# An antibody Fv against *Nitrosomonas* dihydroneopterin aldolase

A threonine near the end of a helix marks this site on *Nitrosomonas* dihydroneopterin aldolase, an enzyme of folate biosynthesis. In the starting antibody Fv, nonpolar heavy-chain side chains gather around it, while the light chain meets a neighboring, highly charged helix.

Target sequence: MDIIFLEAFRIKTLIGIYPWEKKIPQTIELNLEIGLPSKHDYLTDQIEDTLDYAQIVERIRAMLAEQHFSLLETLTENIAQMILTEFQSPWVKVNAAKLDVLDGVRKLGITIERGKRGQPHFS

Starting design: VH: EVQLVESGGGLVQPGGSLRLSCAASGFTSTVLQIHWVRQAPGKGLEWVASIHILSGTTSYADSVKGRFTISADTSKNTAYLQMNSLRAEDTAVYYCARLEVDYEPSVPRLREYWGQGTLVTVSS VL: DIQMTQSPSSLSASVGDRVTITCRASQSIIPLVAWYQQKPGKAPKLLIYSARRLQSGVPSRFSGSRSGTDFTLTISSLQPEDFATYYCQQKFRSPYTFGQGTKVEIK

Here is the predicted structure of the unmutated complex.
Amino acid sequence: MDIIFLEAFRIKTLIGIYPWEKKIPQTIELNLEIGLPSKHDYLTDQIEDTLDYAQIVERIRAMLAEQHFSLLETLTENIAQMILTEFQSPWVKVNAAKLDVLDGVRKLGITIERGKRGQPHFS
Amino acid sequence: EVQLVESGGGLVQPGGSLRLSCAASGFTSTVLQIHWVRQAPGKGLEWVASIHILSGTTSYADSVKGRFTISADTSKNTAYLQMNSLRAEDTAVYYCARLEVDYEPSVPRLREYWGQGTLVTVSS
Amino acid sequence: DIQMTQSPSSLSASVGDRVTITCRASQSIIPLVAWYQQKPGKAPKLLIYSARRLQSGVPSRFSGSRSGTDFTLTISSLQPEDFATYYCQQKFRSPYTFGQGTKVEIK
Repeated sequence: MDIIFLEAFRIKTLIGIYPWEKKIPQTIELNLEIGLPSKHDYLTDQIEDTLDYAQIVERIRAMLAEQHFSLLETLTENIAQMILTEFQSPWVKVNAAKLDVLDGVRKLGITIERGKRGQPHFS
Repeated sequence: EVQLVESGGGLVQPGGSLRLSCAASGFTSTVLQIHWVRQAPGKGLEWVASIHILSGTTSYADSVKGRFTISADTSKNTAYLQMNSLRAEDTAVYYCARLEVDYEPSVPRLREYWGQGTLVTVSS
Repeated sequence: DIQMTQSPSSLSASVGDRVTITCRASQSIIPLVAWYQQKPGKAPKLLIYSARRLQSGVPSRFSGSRSGTDFTLTISSLQPEDFATYYCQQKFRSPYTFGQGTKVEIK
């Protein structure tokens, strides 16, 4: 399975359970791995026949501008579901982290994996 | 067999209230969203309200904000539209639409189901 | 709010004709546009989602496309069961507005 990746995608959003977190946007960092459909689904060099990375970025920006989450778990689940369903991806891995929120901890986040990825055989 | 059945419509005076229900049965796929869409007699489709099941996020058309509330009870497979302060212009057939995803295929398959509608008449 | 301006409001065509219906978004959007068919006294039926993706069970004579802010539903060879009213809907941003509809009548 071919994979598109988006690394270090930083975006400001309201995230968290504390009162100040609901008023002051925080920068989160997203790292995405997005499975492409089979080769038969994009046999032409046309944007309509394959995943459009700019549209995924724009969609995430629009989602986080419209919806605010208390938990990173819920935020990542919604991003994963959107990618699988709206962009017709068979598989996605979403990492989302808050930056510098704890003394001595540079990133605090979650990684989720959703959908079906082709599994190699391992012995 | 899958079914979506709306209920709770009827005749009500202006300023009154109704609660619409959308009961789902026979569904085996994951529900993503539920929408209410209305159609006034002889008119086109108008989106009314939506709920995203996973996040609980709700959204409303400006014409109904503050008067209508969408909710879902996943344990009963039922969505609701609470309609308060009804006006003559709310007279319409109200449809429930249910968006599902089937994750069994490698590329998820979306399906959208509609009920047959329930009539709400707001008249004095 | 994003307005969806649908054209034409009605059209008459013969069986076998190619029919094209257009929706124009009032601003640039991601192509999360749905097309619906509605027959008298019936609920709408989804034909196309995400501008060009065919819903399961929908005949291949239906297709969707996008050019800029213009979204198009095409019926390549009109069949007797295709005369109905057609609606577009944008699903990118709330409120999720519909076009005003296009009535397709058989001559």

All structures and effects on binding described here are computed, not measured. Numbering is sequential along each chain. Residues marked heavy or light belong to the antibody, and all others to the target. Each mutant is made from and compared with the working design, the best found up to that point.

## 1. Heavy 32; light 32 and 94

With heavy L32E, light L32A and light S94M, the mutant scores far below the starting design. No reliable complex emerges. Heavy Leu32 originally rests against Gln81 and Thr85, light Leu32 against Glu86, and light Ser94 grazes Glu66. Burying a carboxylate or shortening a packing side chain could each be costly, but their effects cannot be separated.

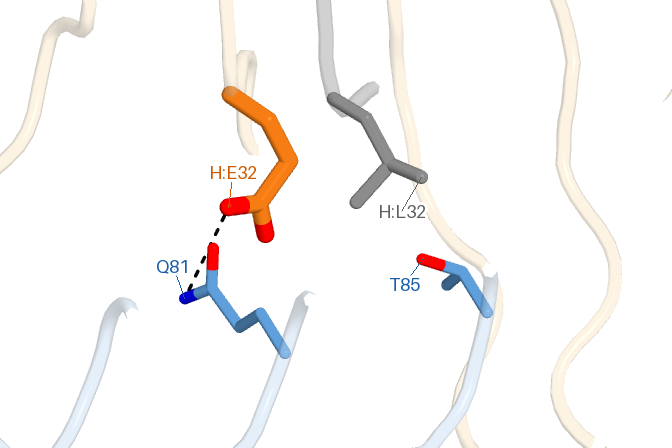
Heavy L32E beside Gln81 and Thr85, with the old side chain gray, the new one orange and target residues blue. The close-ups each come from a single predicted structure, whose polar contacts are dashed; the text follows the consensus of the predictions, so the two can differ.

## 2. Light 49 and 93

Light Y49F with light R93K is computed to be strongly unfavorable. The binding mode becomes uncertain, although both substitutions are conservative. Light Tyr49, in the framework, only brushes Gln88, and light Arg93 only brushes Ala62 and Glu66. Such slight contacts do not explain the loss.

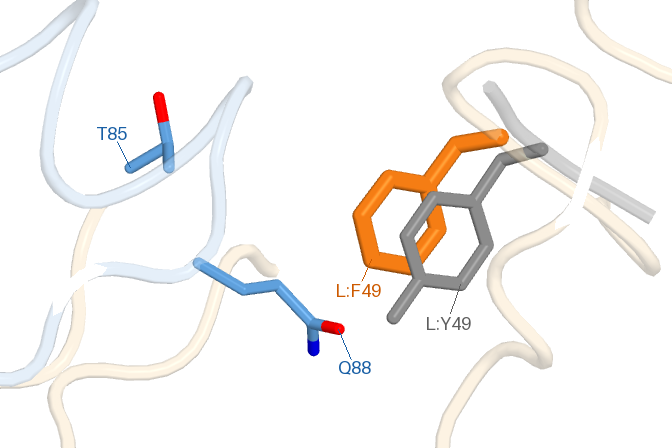
Light Y49F with Thr85 and Gln88.

## 3. Heavy 110; light 52

Heavy L110F and light R52H together are expected to reduce affinity sharply. Heavy Leu110 lies against Thr85, and light Arg52 forms a salt bridge with Asp49. The mutant cannot be placed with confidence. Histidine, shorter and mostly neutral, probably cannot keep the bridge, and phenylalanine may crowd Thr85.

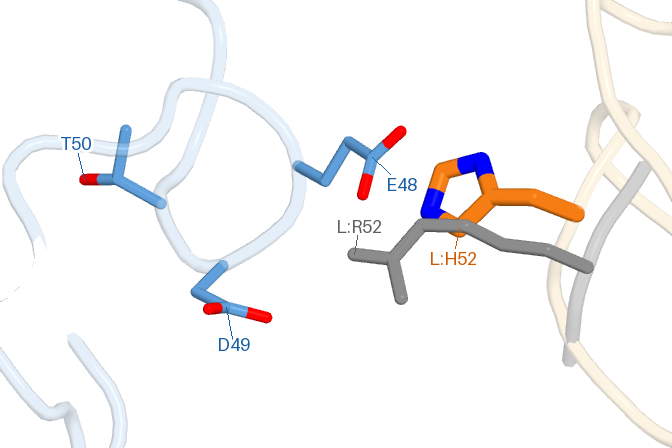
Light R52H with Glu48, Asp49 and Thr50.

## 4. Heavy 105; light 30

Heavy P105G with light I30V scores level with the working design and is not kept. Glycine gives up proline's glancing contact with Lys116. The smaller light Val30 retains Gln55 and Glu58 but exchanges Arg59 for Phe87. Elsewhere, light Tyr49 gains packing on Gln88 and light Ser50 a hydrogen bond to the Glu86 backbone, perhaps offsetting the contacts lost from heavy Glu104 to Lys116 and heavy Val107 to Gln88.

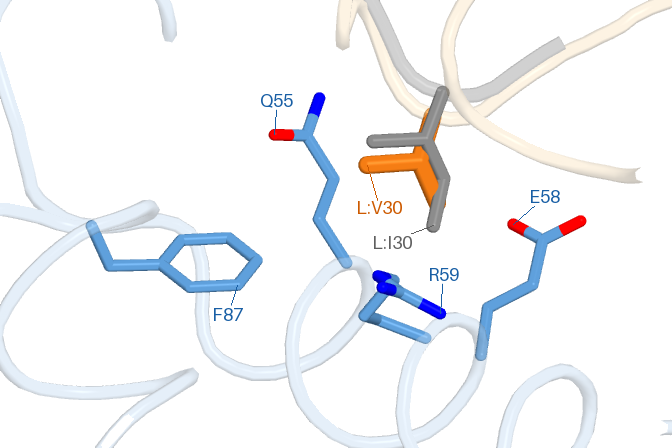
Light I30V with Gln55, Glu58, Arg59 and Phe87.

## 5. Heavy 108; light 30

The pairing of heavy P108E and light I30L scores far below the working design. No dependable pose remains. Glutamate puts a charge where heavy Pro108 meets nonpolar Leu84, and removes a constraint on the loop. Leucine keeps the size of light Ile30 but branches differently, which may fit Gln55, Glu58 and Arg59 less well.

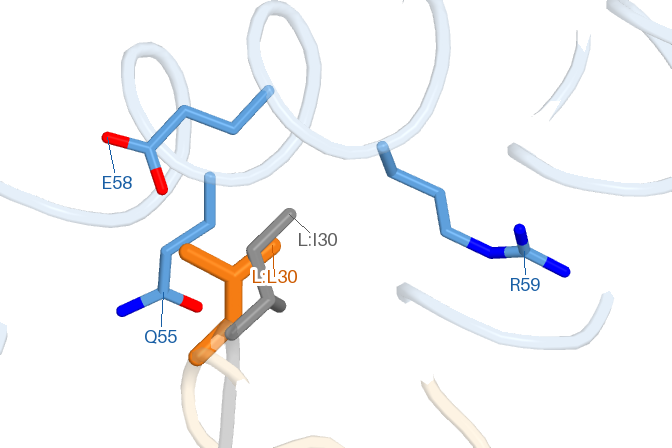
Light I30L with Gln55, Glu58 and Arg59.

## 6. Heavy 54; light 30 and 53

Combining heavy L54Y, light I30R and light R53G is computed to be highly unfavorable. The complex is left unresolved. Tyrosine adds bulk where heavy Leu54 meets Glu77 and Asn78, and glycine removes the side chain that light Arg53 lays against Gln88. Light Arg30 might pair with Glu58, but could equally repel Arg59.

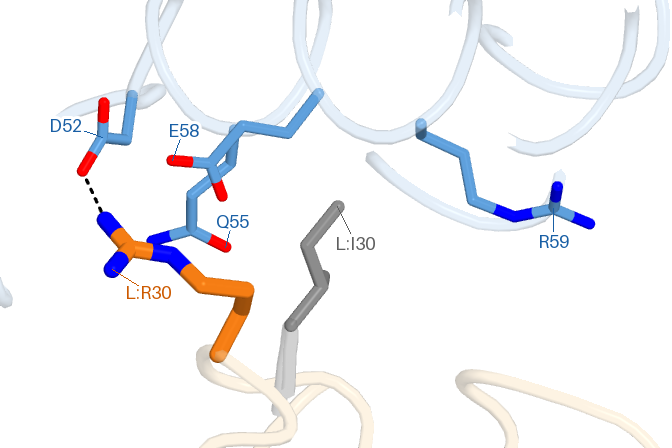
Light I30R with Asp52, Gln55, Glu58 and Arg59.

## 7. Heavy 31 and 109

Heavy V31T with heavy R109Q is expected to enhance affinity, and this mutant becomes the working design. Neither position touches the target consistently before or after, so direct contacts do not account for the gain. An added hydroxyl in CDR-H1 or a removed charge in CDR-H3 might act through loop conformation.

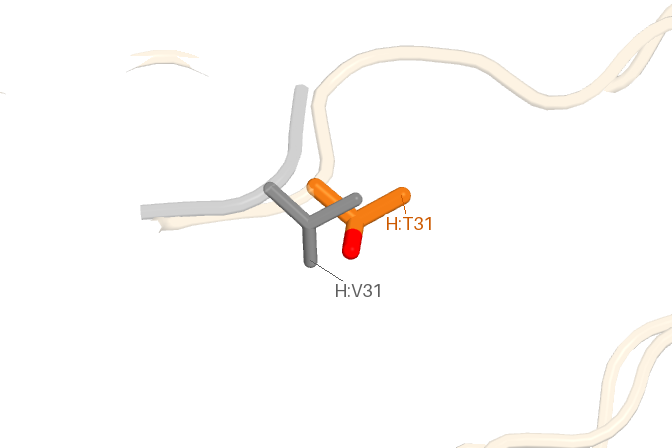
Heavy V31T, with no target residue close enough to be drawn.

## 8. Heavy 54; light 93

With heavy L54I and light R93I, the mutant scores far below the new working design. Its placement is unreliable. Heavy Leu54 now spans Glu77, Asn78 and Gln81, a fit that isoleucine may disturb. Light Arg93 loses its charge near Glu66. Each position has appeared in an earlier large loss, though never alone.

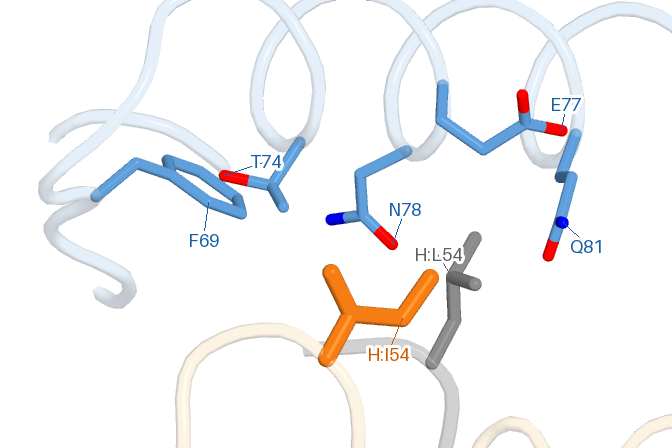
Heavy L54I with Phe69, Thr74, Glu77, Asn78 and Gln81.

## 9. Heavy 32, 55 and 106

Heavy L32Y, S55Y and S106D are together expected to reduce affinity greatly. No convincing complex forms. Heavy Ser55 hydrogen-bonds to Gln67 while touching Phe69, and heavy Leu32 fits against Gln81 and Thr85, so tyrosine may be too large at either. Heavy Ser106 only skims Ser89, Pro90, Lys116 and His121, leaving the role of aspartate unclear.

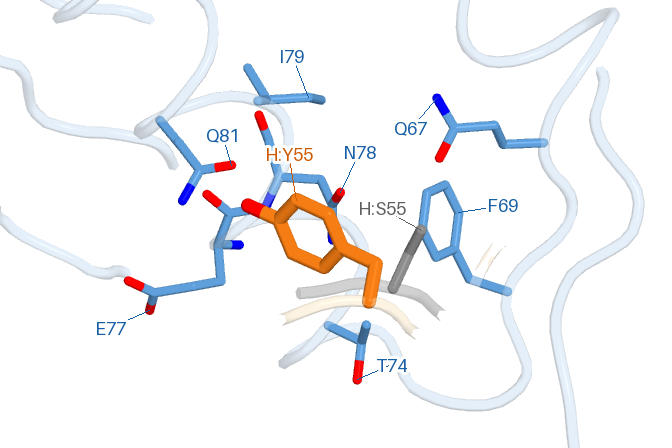
Heavy S55Y, laid onto the earlier design's pose, with target residues including Gln67, Phe69 and Asn78.

## 10. Heavy 103; light 30 and 31

The mutant bearing heavy Y103R, light I30V and light P31W scores below the working design. Heavy Tyr103 covers Leu84 and Thr85 and makes a backbone hydrogen bond to Lys116; arginine trades these for a hydrogen bond to Gln81. Light Val30 loses Arg59, while light Trp31 keeps Gln55 and adds Phe87. Heavy Leu32 also withdraws from Gln81, and heavy Leu54 from Glu77. The lost heavy-chain packing plausibly outweighs the gains.

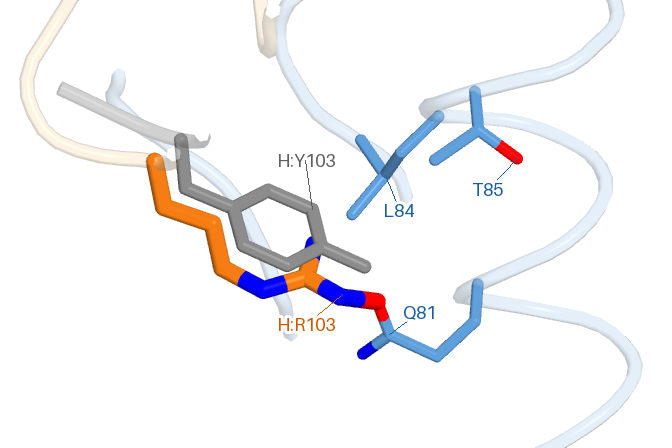
Heavy Y103R with Gln81, Leu84 and Thr85.

## 11. Heavy 103 and 107

Heavy Y103L with heavy V107I is computed to be unfavorable. Heavy Ile107 keeps Pro37 and Gln88 and extends to Pro90, but heavy Leu103 retains only a faint contact with Lys116. As with arginine, packing on Leu84 and Thr85 disappears, suggesting that the aromatic ring suits this version of the loop.

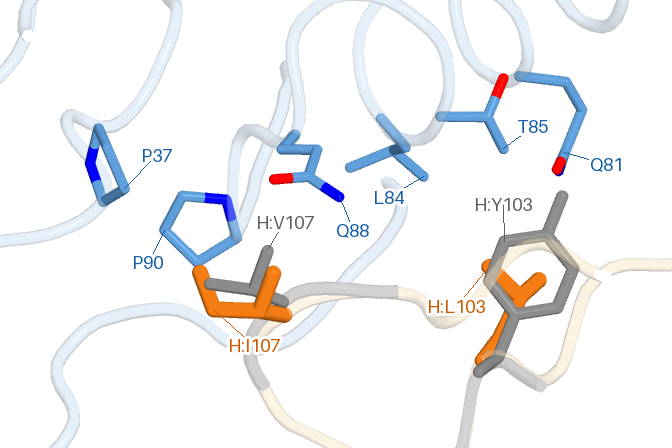
Heavy V107I and Y103L with Pro37, Gln81, Leu84, Thr85, Gln88 and Pro90.

## 12. Heavy 101 and 104

Heavy V101T and E104D in combination score far below the working design. The pose is no longer well defined. Threonine preserves the shape of heavy Val101 but brings a hydroxyl into its packing against Thr85. Heavy Glu104 makes a backbone hydrogen bond to Lys116, so a shorter side chain may matter indirectly, through loop geometry.

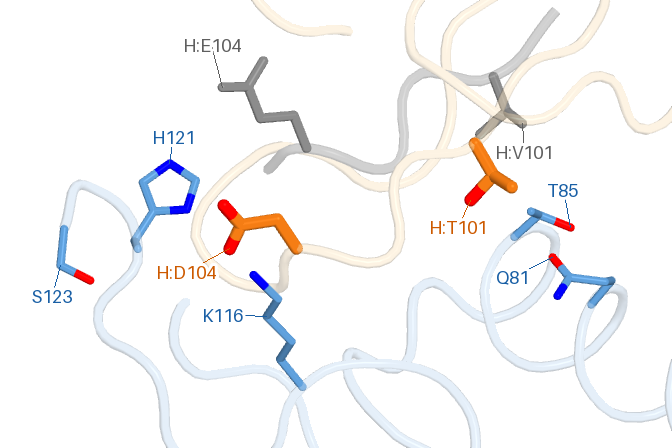
Heavy V101T and E104D with Gln81, Thr85, Lys116, His121 and Ser123.

## 13. Heavy 104 and 105; light 92

Introducing heavy E104S, heavy P105E and light F92K is expected to reduce affinity severely. No trustworthy arrangement is found. The heavy substitutions move an acidic group and remove a proline in the segment beside Lys116. Lysine replaces the ring that light Phe92 sets against Ala62, and may be repelled by nearby Arg59.

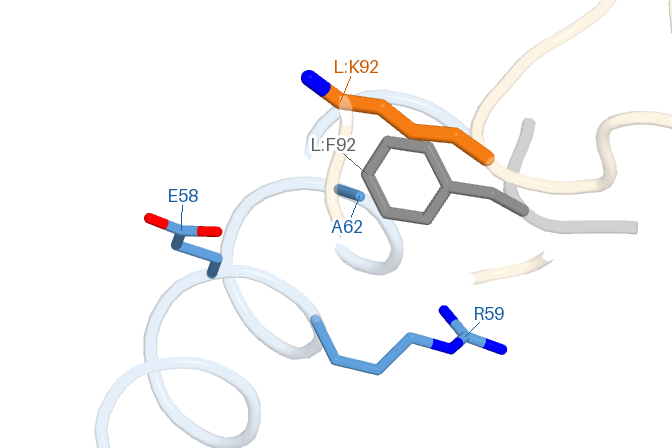
Light F92K with Glu58, Arg59 and Ala62.

## 14. Heavy 57 and 107; light 31

With heavy T57S, heavy V107I and light P31I, the mutant scores above the working design and replaces it. Light Ile31 packs against Phe87, a natural nonpolar partner, where proline met Gln55. Light Ser50 gains a hydrogen bond to the Glu86 backbone, and light Ser94 one to Glu66.

Heavy Ser57 still touches Gln67 but loses the hydrogen bond, heavy Ile107 keeps Gln88 but not Pro37, and heavy Tyr103 leaves Leu84. The light-chain gains are a plausible source of the improvement, though no substitution is isolated.

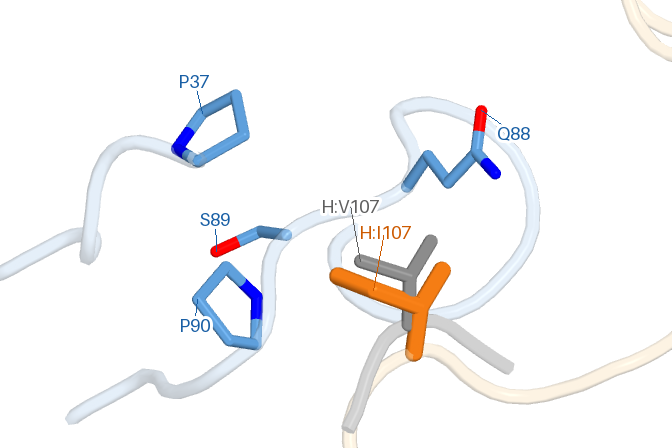
Heavy V107I with Pro37, Gln88, Ser89 and Pro90.

## 15. Heavy 108; light 30 and 92

Heavy P108M, light I30L and light F92V are jointly computed to be very unfavorable. The binding mode is again indeterminate. Heavy Pro108 packs on Leu84, and methionine, though nonpolar, lacks its rigidity. Light Ile30 and light Phe92 flank Arg59, which reshaping one and shrinking the other may uncover. This echoes mutants 5 and 13 without singling out a cause.

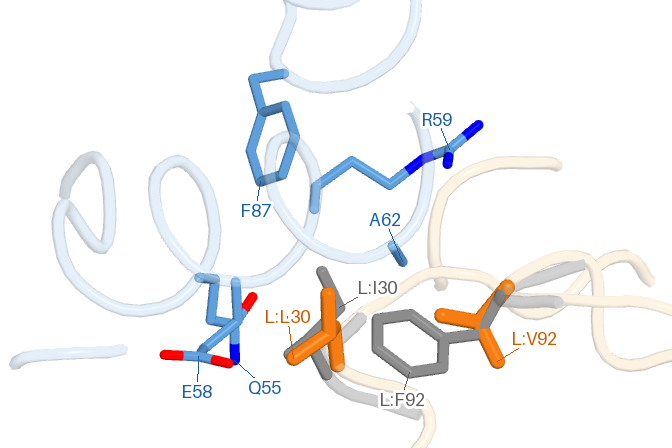
Light I30L and F92V with Gln55, Glu58, Arg59, Ala62 and Phe87.

## 16. Heavy 52 and 102; light 53

Heavy H52F, heavy D102N and light R53N are expected to enhance affinity, and all are carried forward. Heavy Phe52 extends histidine's packing on Gln67 to Glu66. Around it, heavy Ser55 packs on Gln67, while heavy Ser57 and heavy Ser59 gain hydrogen bonds to the His68 backbone and Glu66, respectively. This suggests a better-seated CDR-H2.

Light Asn53 stays against Gln88 without arginine's hydrogen bond, and position 102 of the heavy chain remains out of contact. Heavy Tyr103 leaves Thr85, and a backbone hydrogen bond between light Ser94 and Glu66 is lost.

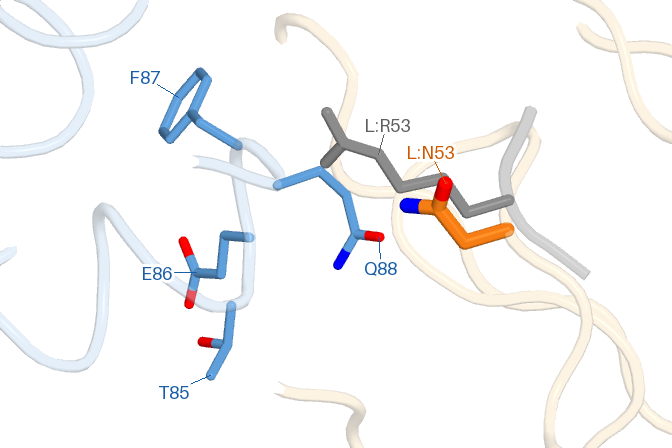
Light R53N with Thr85, Glu86, Phe87 and Gln88.

## What the predictions favor

Mutant 16 is the best design overall and scores far above the start, with a confidently modelled interface. It carries heavy V31T, H52F, T57S, D102N, V107I and R109Q, and light P31I and R53N.

Final design: VH: EVQLVESGGGLVQPGGSLRLSCAASGFTSTTLQIHWVRQAPGKGLEWVASIFILSGSTSYADSVKGRFTISADTSKNTAYLQMNSLRAEDTAVYYCARLEVNYEPSIPQLREYWGQGTLVTVSS VL: DIQMTQSPSSLSASVGDRVTITCRASQSIIILVAWYQQKPGKAPKLLIYSARNLQSGVPSRFSGSRSGTDFTLTISSLQPEDFATYYCQQKFRSPYTFGQGTKVEIK

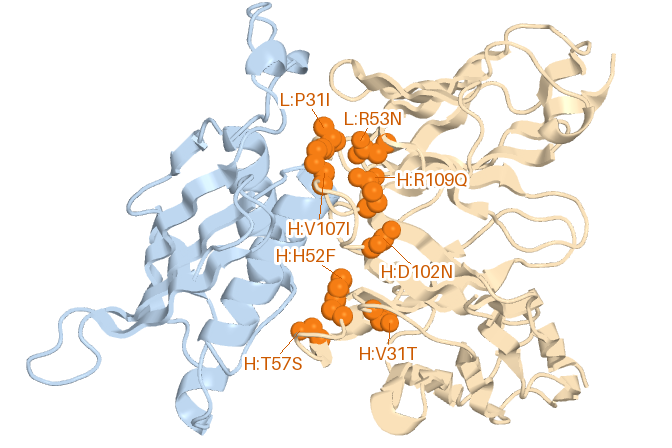
The final complex, with the target pale blue, the binder pale orange and side chains that differ from the start as orange spheres.

Because substitutions always come in groups, preferences at single positions are inferred. The predictions favor nonpolar packing on Leu84 and Thr85 from heavy Val101, Pro108 and Leu110, with heavy Ile107 against Gln88 and Pro90, and heavy Leu54 against Glu77 and Asn78. On the light chain, they favor Ile30 and Phe92 along the helix bearing Arg59, Leu32 against that arginine and Glu86, and Ile31 against Phe87.

Polar partners complete the interface. Beside aromatic heavy Phe52, the small heavy Ser55, Ser57 and Ser59 hydrogen-bond to the stretch from Glu66 to His68, and light Ser94 and Tyr96 also reach Glu66. Heavy Gln109 now bonds to Gln88, heavy Glu104 keeps its backbone bond to Lys116, and light Arg52 supplies a positive charge for Glu48.

The predictions argue against new charges at packing positions, bulky rings at heavy 32, 54, 55 or 110, and replacing heavy Pro108 or Tyr103, even though the tyrosine's packing eventually fades. Conservative substitutions also warrant caution, since leucine at light 30 and threonine at heavy 101 appear only in mutants with large predicted losses.